# Substitutions in a minibinder directed at a DUF7683 domain-containing protein

The target is a DUF7683 domain-containing protein from Nocardiaceae.

Target sequence: MWYLDAYEKKSELLTKSYPLRGATTRIIKELIEVDEGYGPVEAAMHEVAPAGLAKFAPYIDVEFLIDFDCIYFVGLFAD

Starting binder sequence: RILAGIYFRLEQNGQSRLIKIELIDISKDSATLIIKDSDGKKKEYTVPKDEDFIADGLLIKIVDEGDKVKITISYIDDNGKIQEQALYVKQ

In silico complex, binder last:
């Protein structure tokens, strides 16, 4: 499943993990700028800049508040 | 000089951490990686191609795939599931 994950900048620990309900690999490619010269988009995590985070809100079932003390990644992880 | 980097989620002991792995050199037979551990210490590894290499609880595999080098990093998490990420680098 695709997840939007928040890592606290100071500790580098995962603090929030949002399942992206209904997001497909095609949707993820559209939501982020990806250079597939580095391989398939699903093979790695991709940093999401703060300006790009609002695009993920439709796929998040809970209240999503952007935390500027965090760095955000979208990734495909085994459930 | 850094040729490429990958951010990797490491899930251990009920915590998930962001780990940075930096590729600094590629040769015919190996690649050189810098791995920053949870204490913030950077360790350099010369990883041979085409064989299993274990460092810091990670399984690292480096293979040539056409005009690219594929670097696969994997581990078994606390739930016994294989977690894997890959970086492809043009040579």
């Amino acid at each position: 499943m695709w997840y939007l994950d928040a890592y606290e900048k100071k500790s580098e620990l995962l603090t929030k993990s949002y399942p992206l309900r209904g997001a497909t690999t095609r949707i993820i490619k559209e939501l982020i700028e990806v250079d597939e010269g580095y391989g398939p988009v699903e093979a790695a995590m991709h940093e999401v800049a703060p300006a790009g985070l609002a695009k993920f809100a439709p796929y998040i079932d809970v209240e999503f508040l952007i935390d500027f003390d965090c760095i955000y990644f979208v990734g495909l992880f085994a459930d | 000089r850094i040729l490429a980097g990958i951010y990797f989620r490491l899930e251990q002991n009920g915590q998930s951490r962001l780990i940075k792995i930096e590729l600094i050199d590629i040769s015919k037979d190996s690649a050189t990686l810098i791995i920053k551990d949870s204490d913030g210490k950077k360790k350099e590894y010369t990883v041979p191609k085409d064989e299993d290499f274990i460092a810091d609880g990670l399984l690292i595999k480096i293979v040539d795939e056409g005009d690219k080098v594929k670097i696969t990093i994997s581990y078994i998490d606390d739930n016994g599931k294989i977690q894997e990420q890959a970086l492809y680098v043009k040579q």

All structures and binding effects described here are computed predictions, not experimental findings.

## Mutant 1

The binder receives p.Arg17Glu, p.Lys36Gln, p.Glu84Pro and p.Tyr88Gln, and its predicted affinity worsens greatly. In the parent sequence, Arg17 rests against target Leu13, Lys36 forms a salt bridge with target Glu12, and Tyr88 covers target Tyr38, Gly39 and Pro40. The mutant cannot be placed reliably. Lost charge pairing, a missing aromatic ring and proline within a strand are all plausible causes.

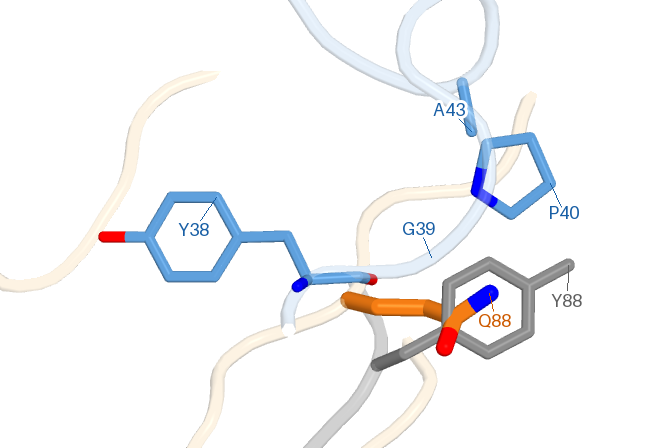
Binder p.Tyr88Gln beside target Tyr38, Gly39 and Pro40, with the old side chain gray, the new one orange and target residues blue. Here and below, any dashes link polar atoms that lie close in one sampled model; the text goes by what most predictions agree on, which may be fewer bonds.

## Mutant 2

If p.Arg9Met and p.Lys81Val are introduced, binding is predicted to weaken sharply. Parent Arg9 pairs with target Asp5 and lies against target Tyr7, Met45 and Phe77, while binder Lys81 hydrogen-bonds to the backbone of target Asp79. No dependable complex emerges, perhaps because both substitutions remove positive charge near acidic target residues.

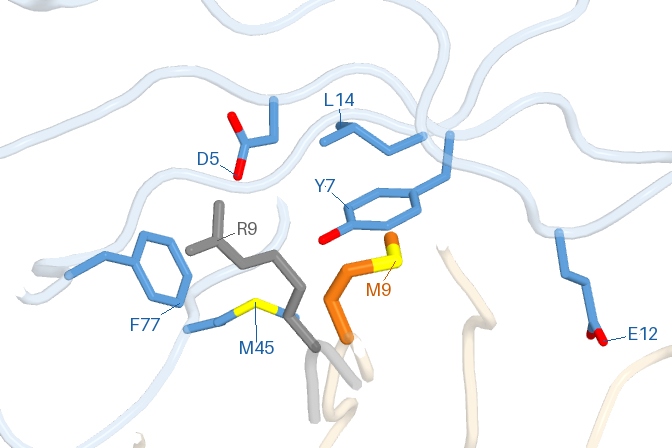
Binder p.Arg9Met, overlaid on the parent pose, near target Asp5, Tyr7, Met45 and Phe77.

## Mutant 3

The verdict on p.Tyr7Ile, p.Leu18His, p.Gln85Ile and p.Ala86Tyr is greatly reduced predicted binding. Parent Tyr7 and Leu18 both meet target Phe73, Gln85 touches target Ala44, and Ala86 shares a backbone hydrogen bond with target Ala43. The mutant's position is uncertain. Polar histidine may suit the aromatic patch poorly, although its effect cannot be separated from the others.

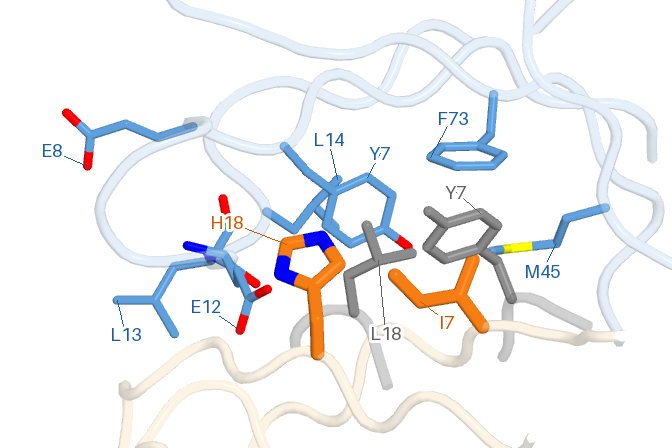
Binder p.Leu18His and p.Tyr7Ile, overlaid on the parent pose, near target Tyr7, Met45 and Phe73.

## Mutant 4

Predicted affinity for the mutant with p.Ser38Lys and p.Gln85Lys goes up. Binder Lys85 keeps glutamine's contact with target Ala44, reaches target Phe77, and hydrogen-bonds to the target backbone at Glu42 and Leu76. Lysine probably suits this site because its long stem can pack while its amine meets carbonyl oxygens. Binder Gln83 and Tyr88 also gain hydrogen bonds to target Ala78 and Tyr38, respectively, whereas binder position 38 has no persistent contact before or after. Both substitutions enter the parent sequence.

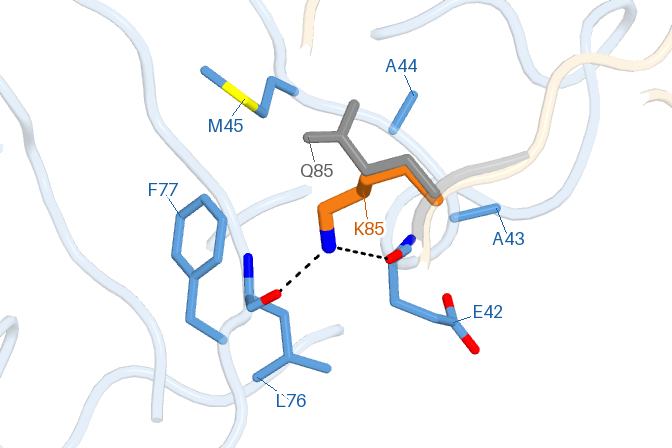
Binder p.Gln85Lys among target Glu42, Ala44, Leu76 and Phe77.

## Mutant 5

Here p.Gln12Phe, p.Arg17Gly, p.Gln83Pro and p.Lys85Asn are examined, and modelled binding is severely diminished. No reliable arrangement is obtained. Proline cannot donate the hydrogen bond that binder Gln83 makes to target Ala78, and asparagine may be too short to follow binder Lys85 to the target backbone.

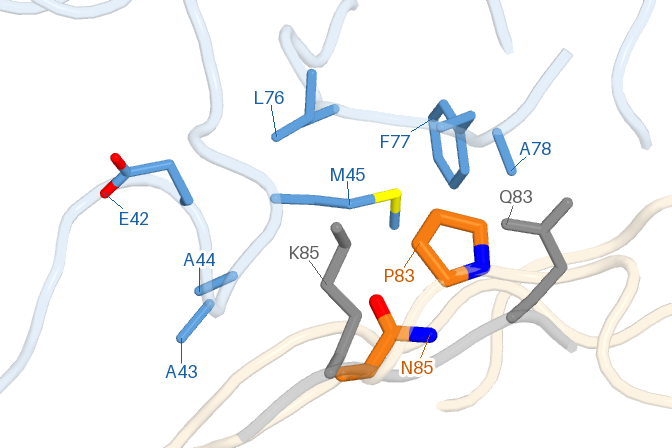
Binder p.Lys85Asn and p.Gln83Pro beside target Leu76, Phe77 and Ala78.

## Mutant 6

With p.Tyr7Phe, p.Phe8Trp, p.Ser16Thr and p.Lys36Gly, computed affinity worsens markedly. Binder positions 7, 8 and 16 retain their contacts, including the backbone pairing with target Leu14. Gly36 gives up the salt bridge to target Glu12, although binder Arg17 forms one instead. Binder Arg9 also leaves target Tyr7, and Tyr88 loses its backbone bond to target Tyr38, suggesting a disturbance beyond the substituted sites.

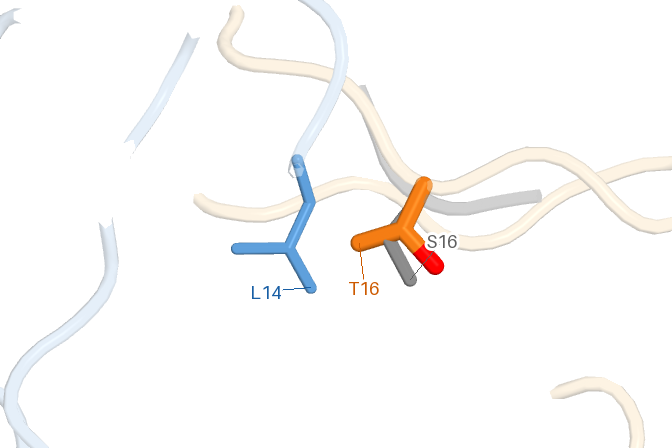
Binder p.Ser16Thr next to target Leu14.

## Mutant 7

If p.Lys68Arg, p.Tyr75His and p.Ala86Ser are introduced, binding is expected to improve. Binder Arg68 and Ser86 preserve hydrogen bonds to the backbones of target Gly37 and Ala43, and position 75 stays outside the interface, so their own contacts do not explain the gain. Elsewhere, binder Gln83 now touches target Phe77, and Lys85 meets target Met45 while releasing target Glu42. All three substitutions are carried forward.

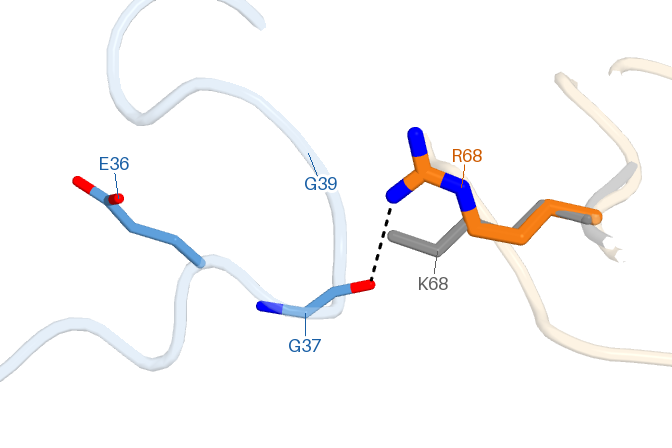
Binder p.Lys68Arg near target Glu36, Gly37 and Gly39.

## Mutant 8

For p.Phe8Gly with p.Arg9Val, the computed verdict is reduced binding. Binder Val9 still touches target Met45 and Phe77 but lacks arginine's salt bridge to target Asp5 and its contact with target Tyr7. Hydrophobic contact alone may be insufficient here. Binder position 8 only grazes target Met45 in either form, though glycine could loosen the strand.

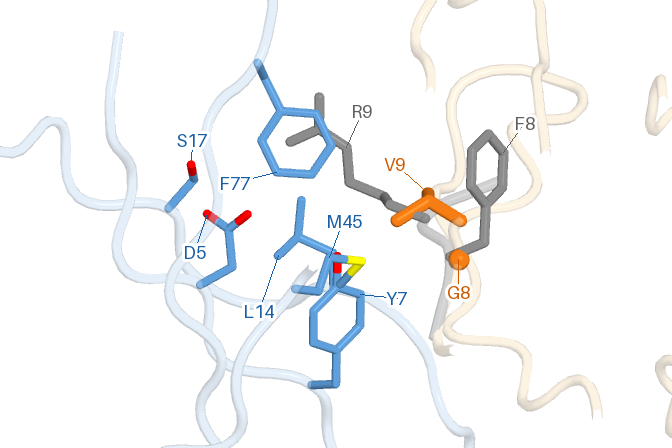
Binder p.Arg9Val and p.Phe8Gly facing target Asp5, Tyr7, Met45 and Phe77.

## Mutant 9

Predicted affinity for the mutant with p.Phe8Leu, p.Ser16Asn and p.Lys85Glu falls steeply. Contacts at binder positions 8 and 16 persist. Glu85 loses target Phe77 and Leu76, bonding to the backbone of target Met45 instead. The charge reversal is a likely contributor, since a carboxylate cannot donate hydrogen bonds to carbonyl oxygens as lysine can.

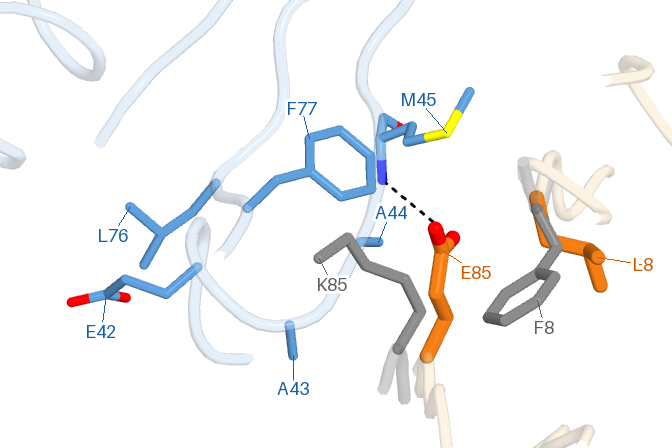
Binder p.Lys85Glu and p.Phe8Leu near target Met45, Leu76 and Phe77.

## Mutant 10

This mutant combines p.Arg9Lys, p.Leu18Ile, p.Arg68Ser and p.Gln83Ile, which greatly diminish predicted binding. Binder Lys9 keeps the salt bridge to target Asp5 but loses target Tyr7. Ser68 no longer reaches target Gly37, and Ile83 forfeits the hydrogen bond to target Ala78. Binder Ile18 adds packing against target Glu12 and Met45, which apparently does not offset these losses.

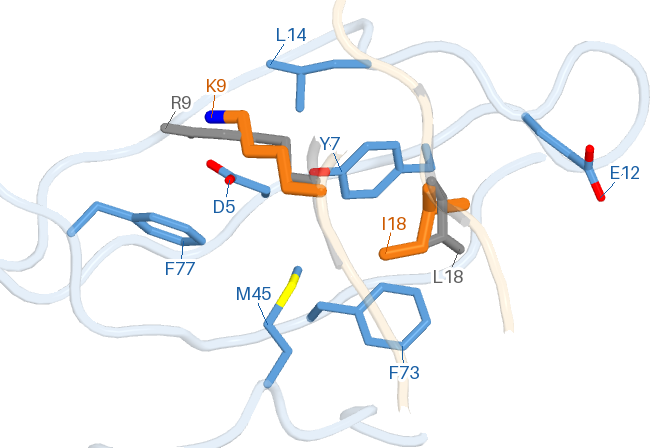
Binder p.Arg9Lys and p.Leu18Ile with target Asp5, Tyr7, Met45 and Phe73.

## Mutant 11

The binder receives p.Lys41Glu and p.Lys85Gln, and modelled affinity worsens greatly. Binder Gln85 retains target Ala44 and Met45 but loses target Phe77 and Leu76, and nearby binder Gln83 drops its hydrogen bond to target Ala78. Binder position 41 has no lasting target contact, so the loss of Lys85 is the likelier cause, although an effect of the added negative charge cannot be excluded.

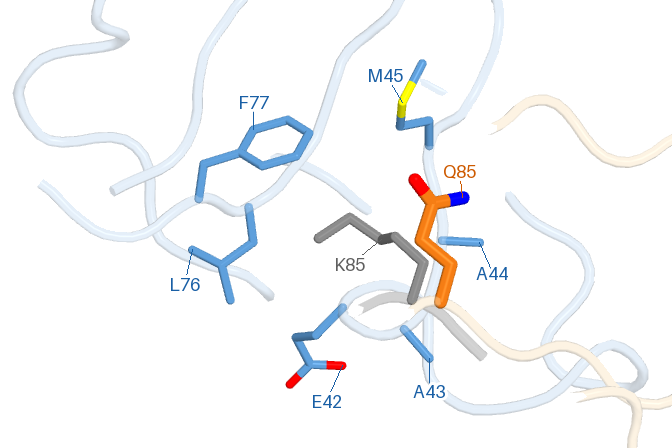
Binder p.Lys85Gln among target Ala44, Met45, Leu76 and Phe77.

## Mutant 12

If p.Lys81Gly, p.Lys85Arg, p.Leu87Phe and p.Tyr88His are introduced, binding is predicted to weaken. Binder Arg85 reproduces lysine's contacts and adds a bond to the backbone of target Glu42, so the cost may lie elsewhere. Binder Gly81 loses target Asp79, Phe87 only brushes target Tyr38, His88 misses target Pro40, and Gln83 disengages from target Phe77 and Ala78.

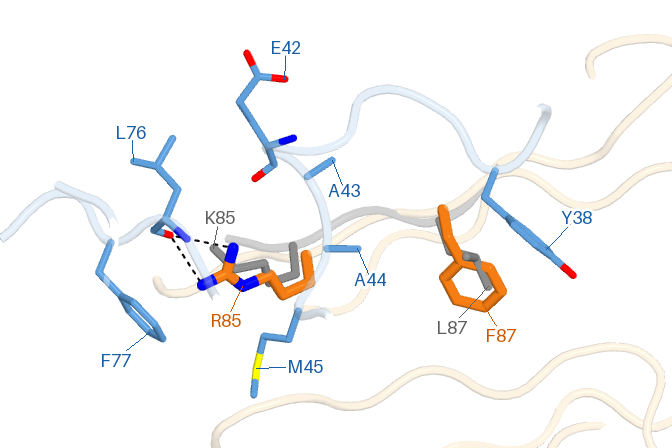
Binder p.Lys85Arg and p.Leu87Phe near target Tyr38, Glu42, Leu76 and Phe77.

## Mutant 13

The verdict on p.Phe8Met, p.Lys81Ile and p.Leu87Asn is reduced predicted binding. Binder Ile81 lies against target Ala78 and Asp79, and Met8 remains marginal. Polar Asn87 loses leucine's contact with target Tyr38, and binder Tyr88 loses its backbone bond to the same residue. Although binder Lys90 now touches that tyrosine, an aliphatic side chain at position 87 may help hold this edge.

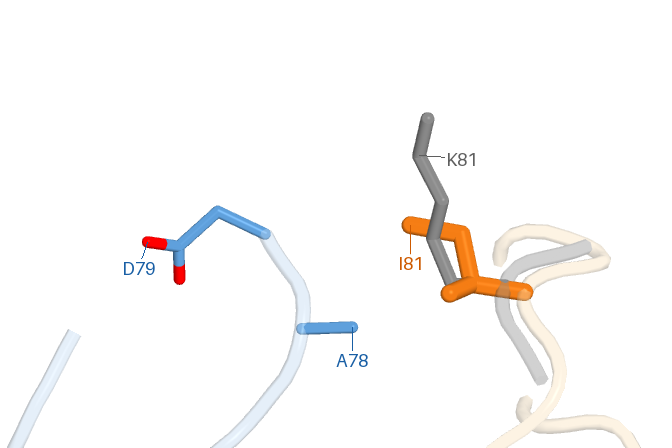
Binder p.Lys81Ile beside target Ala78 and Asp79.

## Mutant 14

Predicted affinity for the mutant with p.Leu59Lys, p.Arg68Tyr and p.Ser86Glu stays about the same. Binder Glu86 still pairs with target Ala43, plausibly because that bond uses only backbone atoms, and position 59 remains outside the interface. Hydrogen bonds from binder positions 68 and 88 to target Gly37 and Tyr38 disappear without evident net cost. The parent sequence is retained.

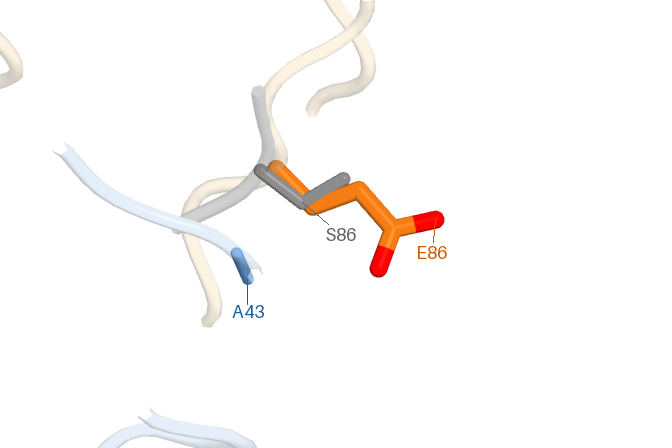
Binder p.Ser86Glu next to target Ala43.

## Mutant 15

Here p.Phe8Met, p.Arg17Gln, p.Leu18Trp and p.Tyr88Leu are examined, and computed binding is strongly diminished. Parent Leu18 sits against target Tyr7 and Phe73, where tryptophan may be too bulky, and leucine may cover target Tyr38 to Pro40 less well than binder Tyr88 does. Without a trustworthy model of this complex, both explanations remain tentative.

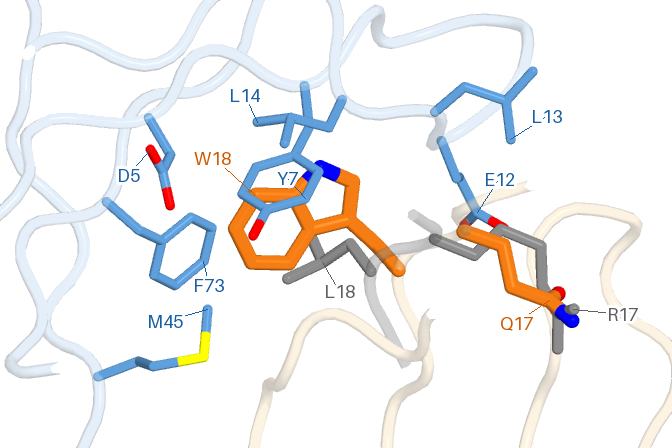
Binder p.Leu18Trp and p.Arg17Gln, overlaid on the parent pose, near target Tyr7, Leu13 and Phe73.

## Mutant 16

With p.Tyr7Gln, p.Lys36Arg and p.Gln83Lys, predicted affinity worsens sharply. Parent Tyr7 covers target Met45 and Phe73, Lys36 pairs with target Glu12, and Gln83 engages target Phe77 and Ala78. The mutant's binding mode is unresolved. Arginine preserves the charge at binder position 36, making the lost aromatic ring or the replaced Gln83 amide more plausible causes.

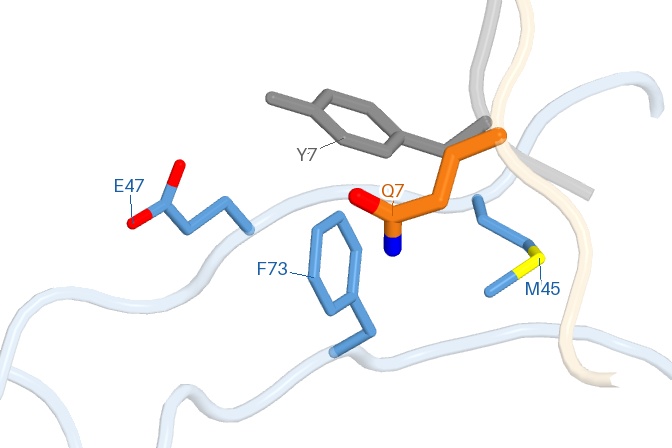
Binder p.Tyr7Gln, overlaid on the parent pose, near target Met45, Glu47 and Phe73.

## Mutant 17

If p.Arg9Met, p.Ser16Met, p.Leu18Lys and p.Ile82Tyr are introduced, binding is expected to weaken greatly. The mutant adopts no convincing position on the target. Methionine cannot replace the salt bridge between binder Arg9 and target Asp5, and binder Lys18 would bring a charge to target Tyr7 and Phe73. Either could contribute.

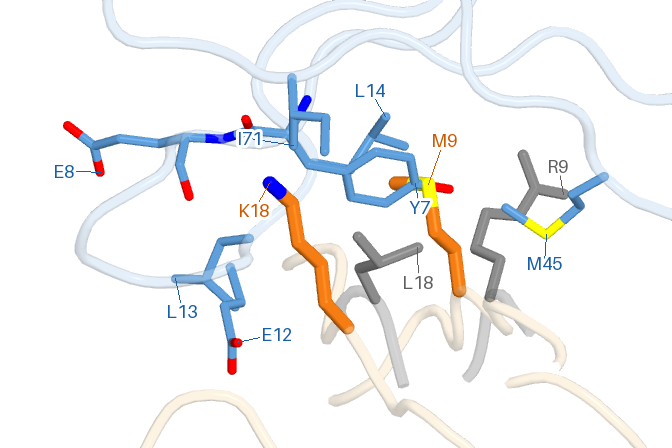
Binder p.Arg9Met and p.Leu18Lys, overlaid on the parent pose, near target Tyr7, Glu12 and Met45.

## Mutant 18

For p.Gly5Val, p.Lys28Glu, p.Val69Pro and p.Ile76Val, the computed verdict is improved binding. None of these binder positions holds a stable target contact before or after. However, binder Lys90 gains a salt bridge with target Asp35 and settles against target Tyr38. The effect appears indirect, perhaps through an adjustment of the binder's sheet, and cannot be assigned to one substitution. All four join the parent sequence.

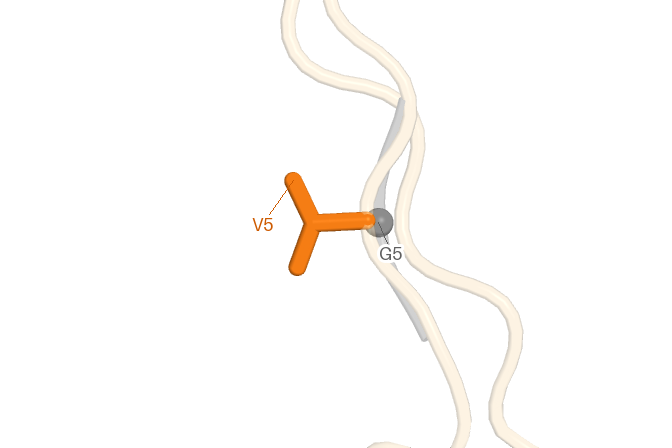
Binder p.Gly5Val, with no target residue close enough to show.

## Mutant 19

Predicted affinity for the mutant with p.Lys85Ala and p.Ser86Val drops steeply. Binder Val86 maintains the backbone bond to target Ala43, but Ala85 merely skims that residue and loses target Ala44, Met45, Leu76 and Phe77. Binder Gln83 also detaches from target Phe77 and Ala78. Shortening the lysine is the probable cause, and neither substitution is kept.

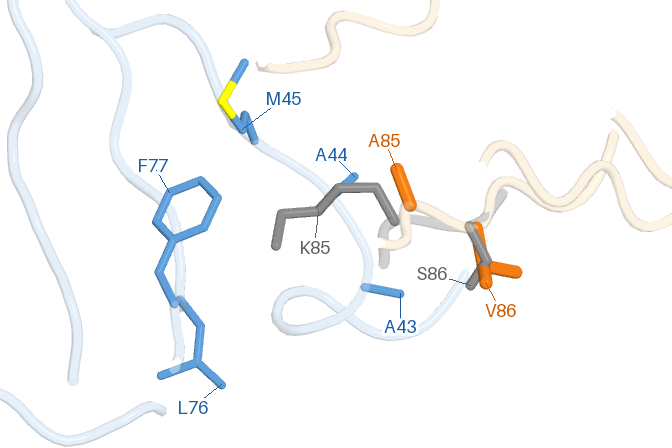
Binder p.Lys85Ala and p.Ser86Val beside target Ala43, Ala44, Leu76 and Phe77.

## Final design and target preferences

The best design is mutant 18, which also inherits the substitutions of mutants 4 and 7 and is predicted to bind far better than the starting binder. Its interface is modelled with confidence.

Final binder sequence: RILAVIYFRLEQNGQSRLIKIELIDISEDSATLIIKDKDGKKKEYTVPKDEDFIADGLLIKIVDEGDRPKITISHVDDNGKIQEKSLYVKQ

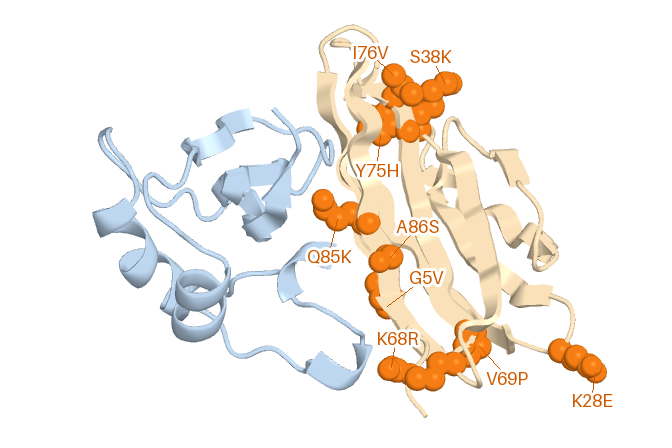
The final complex, with the target pale blue, the binder pale orange and side chains that differ from the start as orange spheres.

The predictions favor a binder that pairs its backbone with the target along two strands: Ser16 and Leu18 with target Leu14 and Glu12, and Ser86 and Tyr88 with target Ala43 and Tyr38. Side-chain preferences are inferred, because every mutant carries several substitutions.

On one side, the favored binder has Arg9, whose charge meets target Asp5 while its length spans target Tyr7, Met45 and Phe77. An aromatic residue at binder position 7 and leucine at 18 cover the hydrophobic patch around target Phe73, and binder Lys36 complements target Glu12.

On the other side, a long, positively charged residue at binder position 85, with lysine best supported, reaches target Phe77 and the backbone of target Leu76. Binder Gln83 bonds to target Ala78, Leu87 and Tyr88 flank target Tyr38, and Lys90 pairs with target Asp35. Binder position 86 appears more tolerant, accepting alanine, serine or glutamate.

The predictions disfavor designs with short, neutral or acidic residues at binder position 85, uncharged residues at 9, polar or very bulky residues at 18, or glycine or proline introduced into the strands that pair with the target.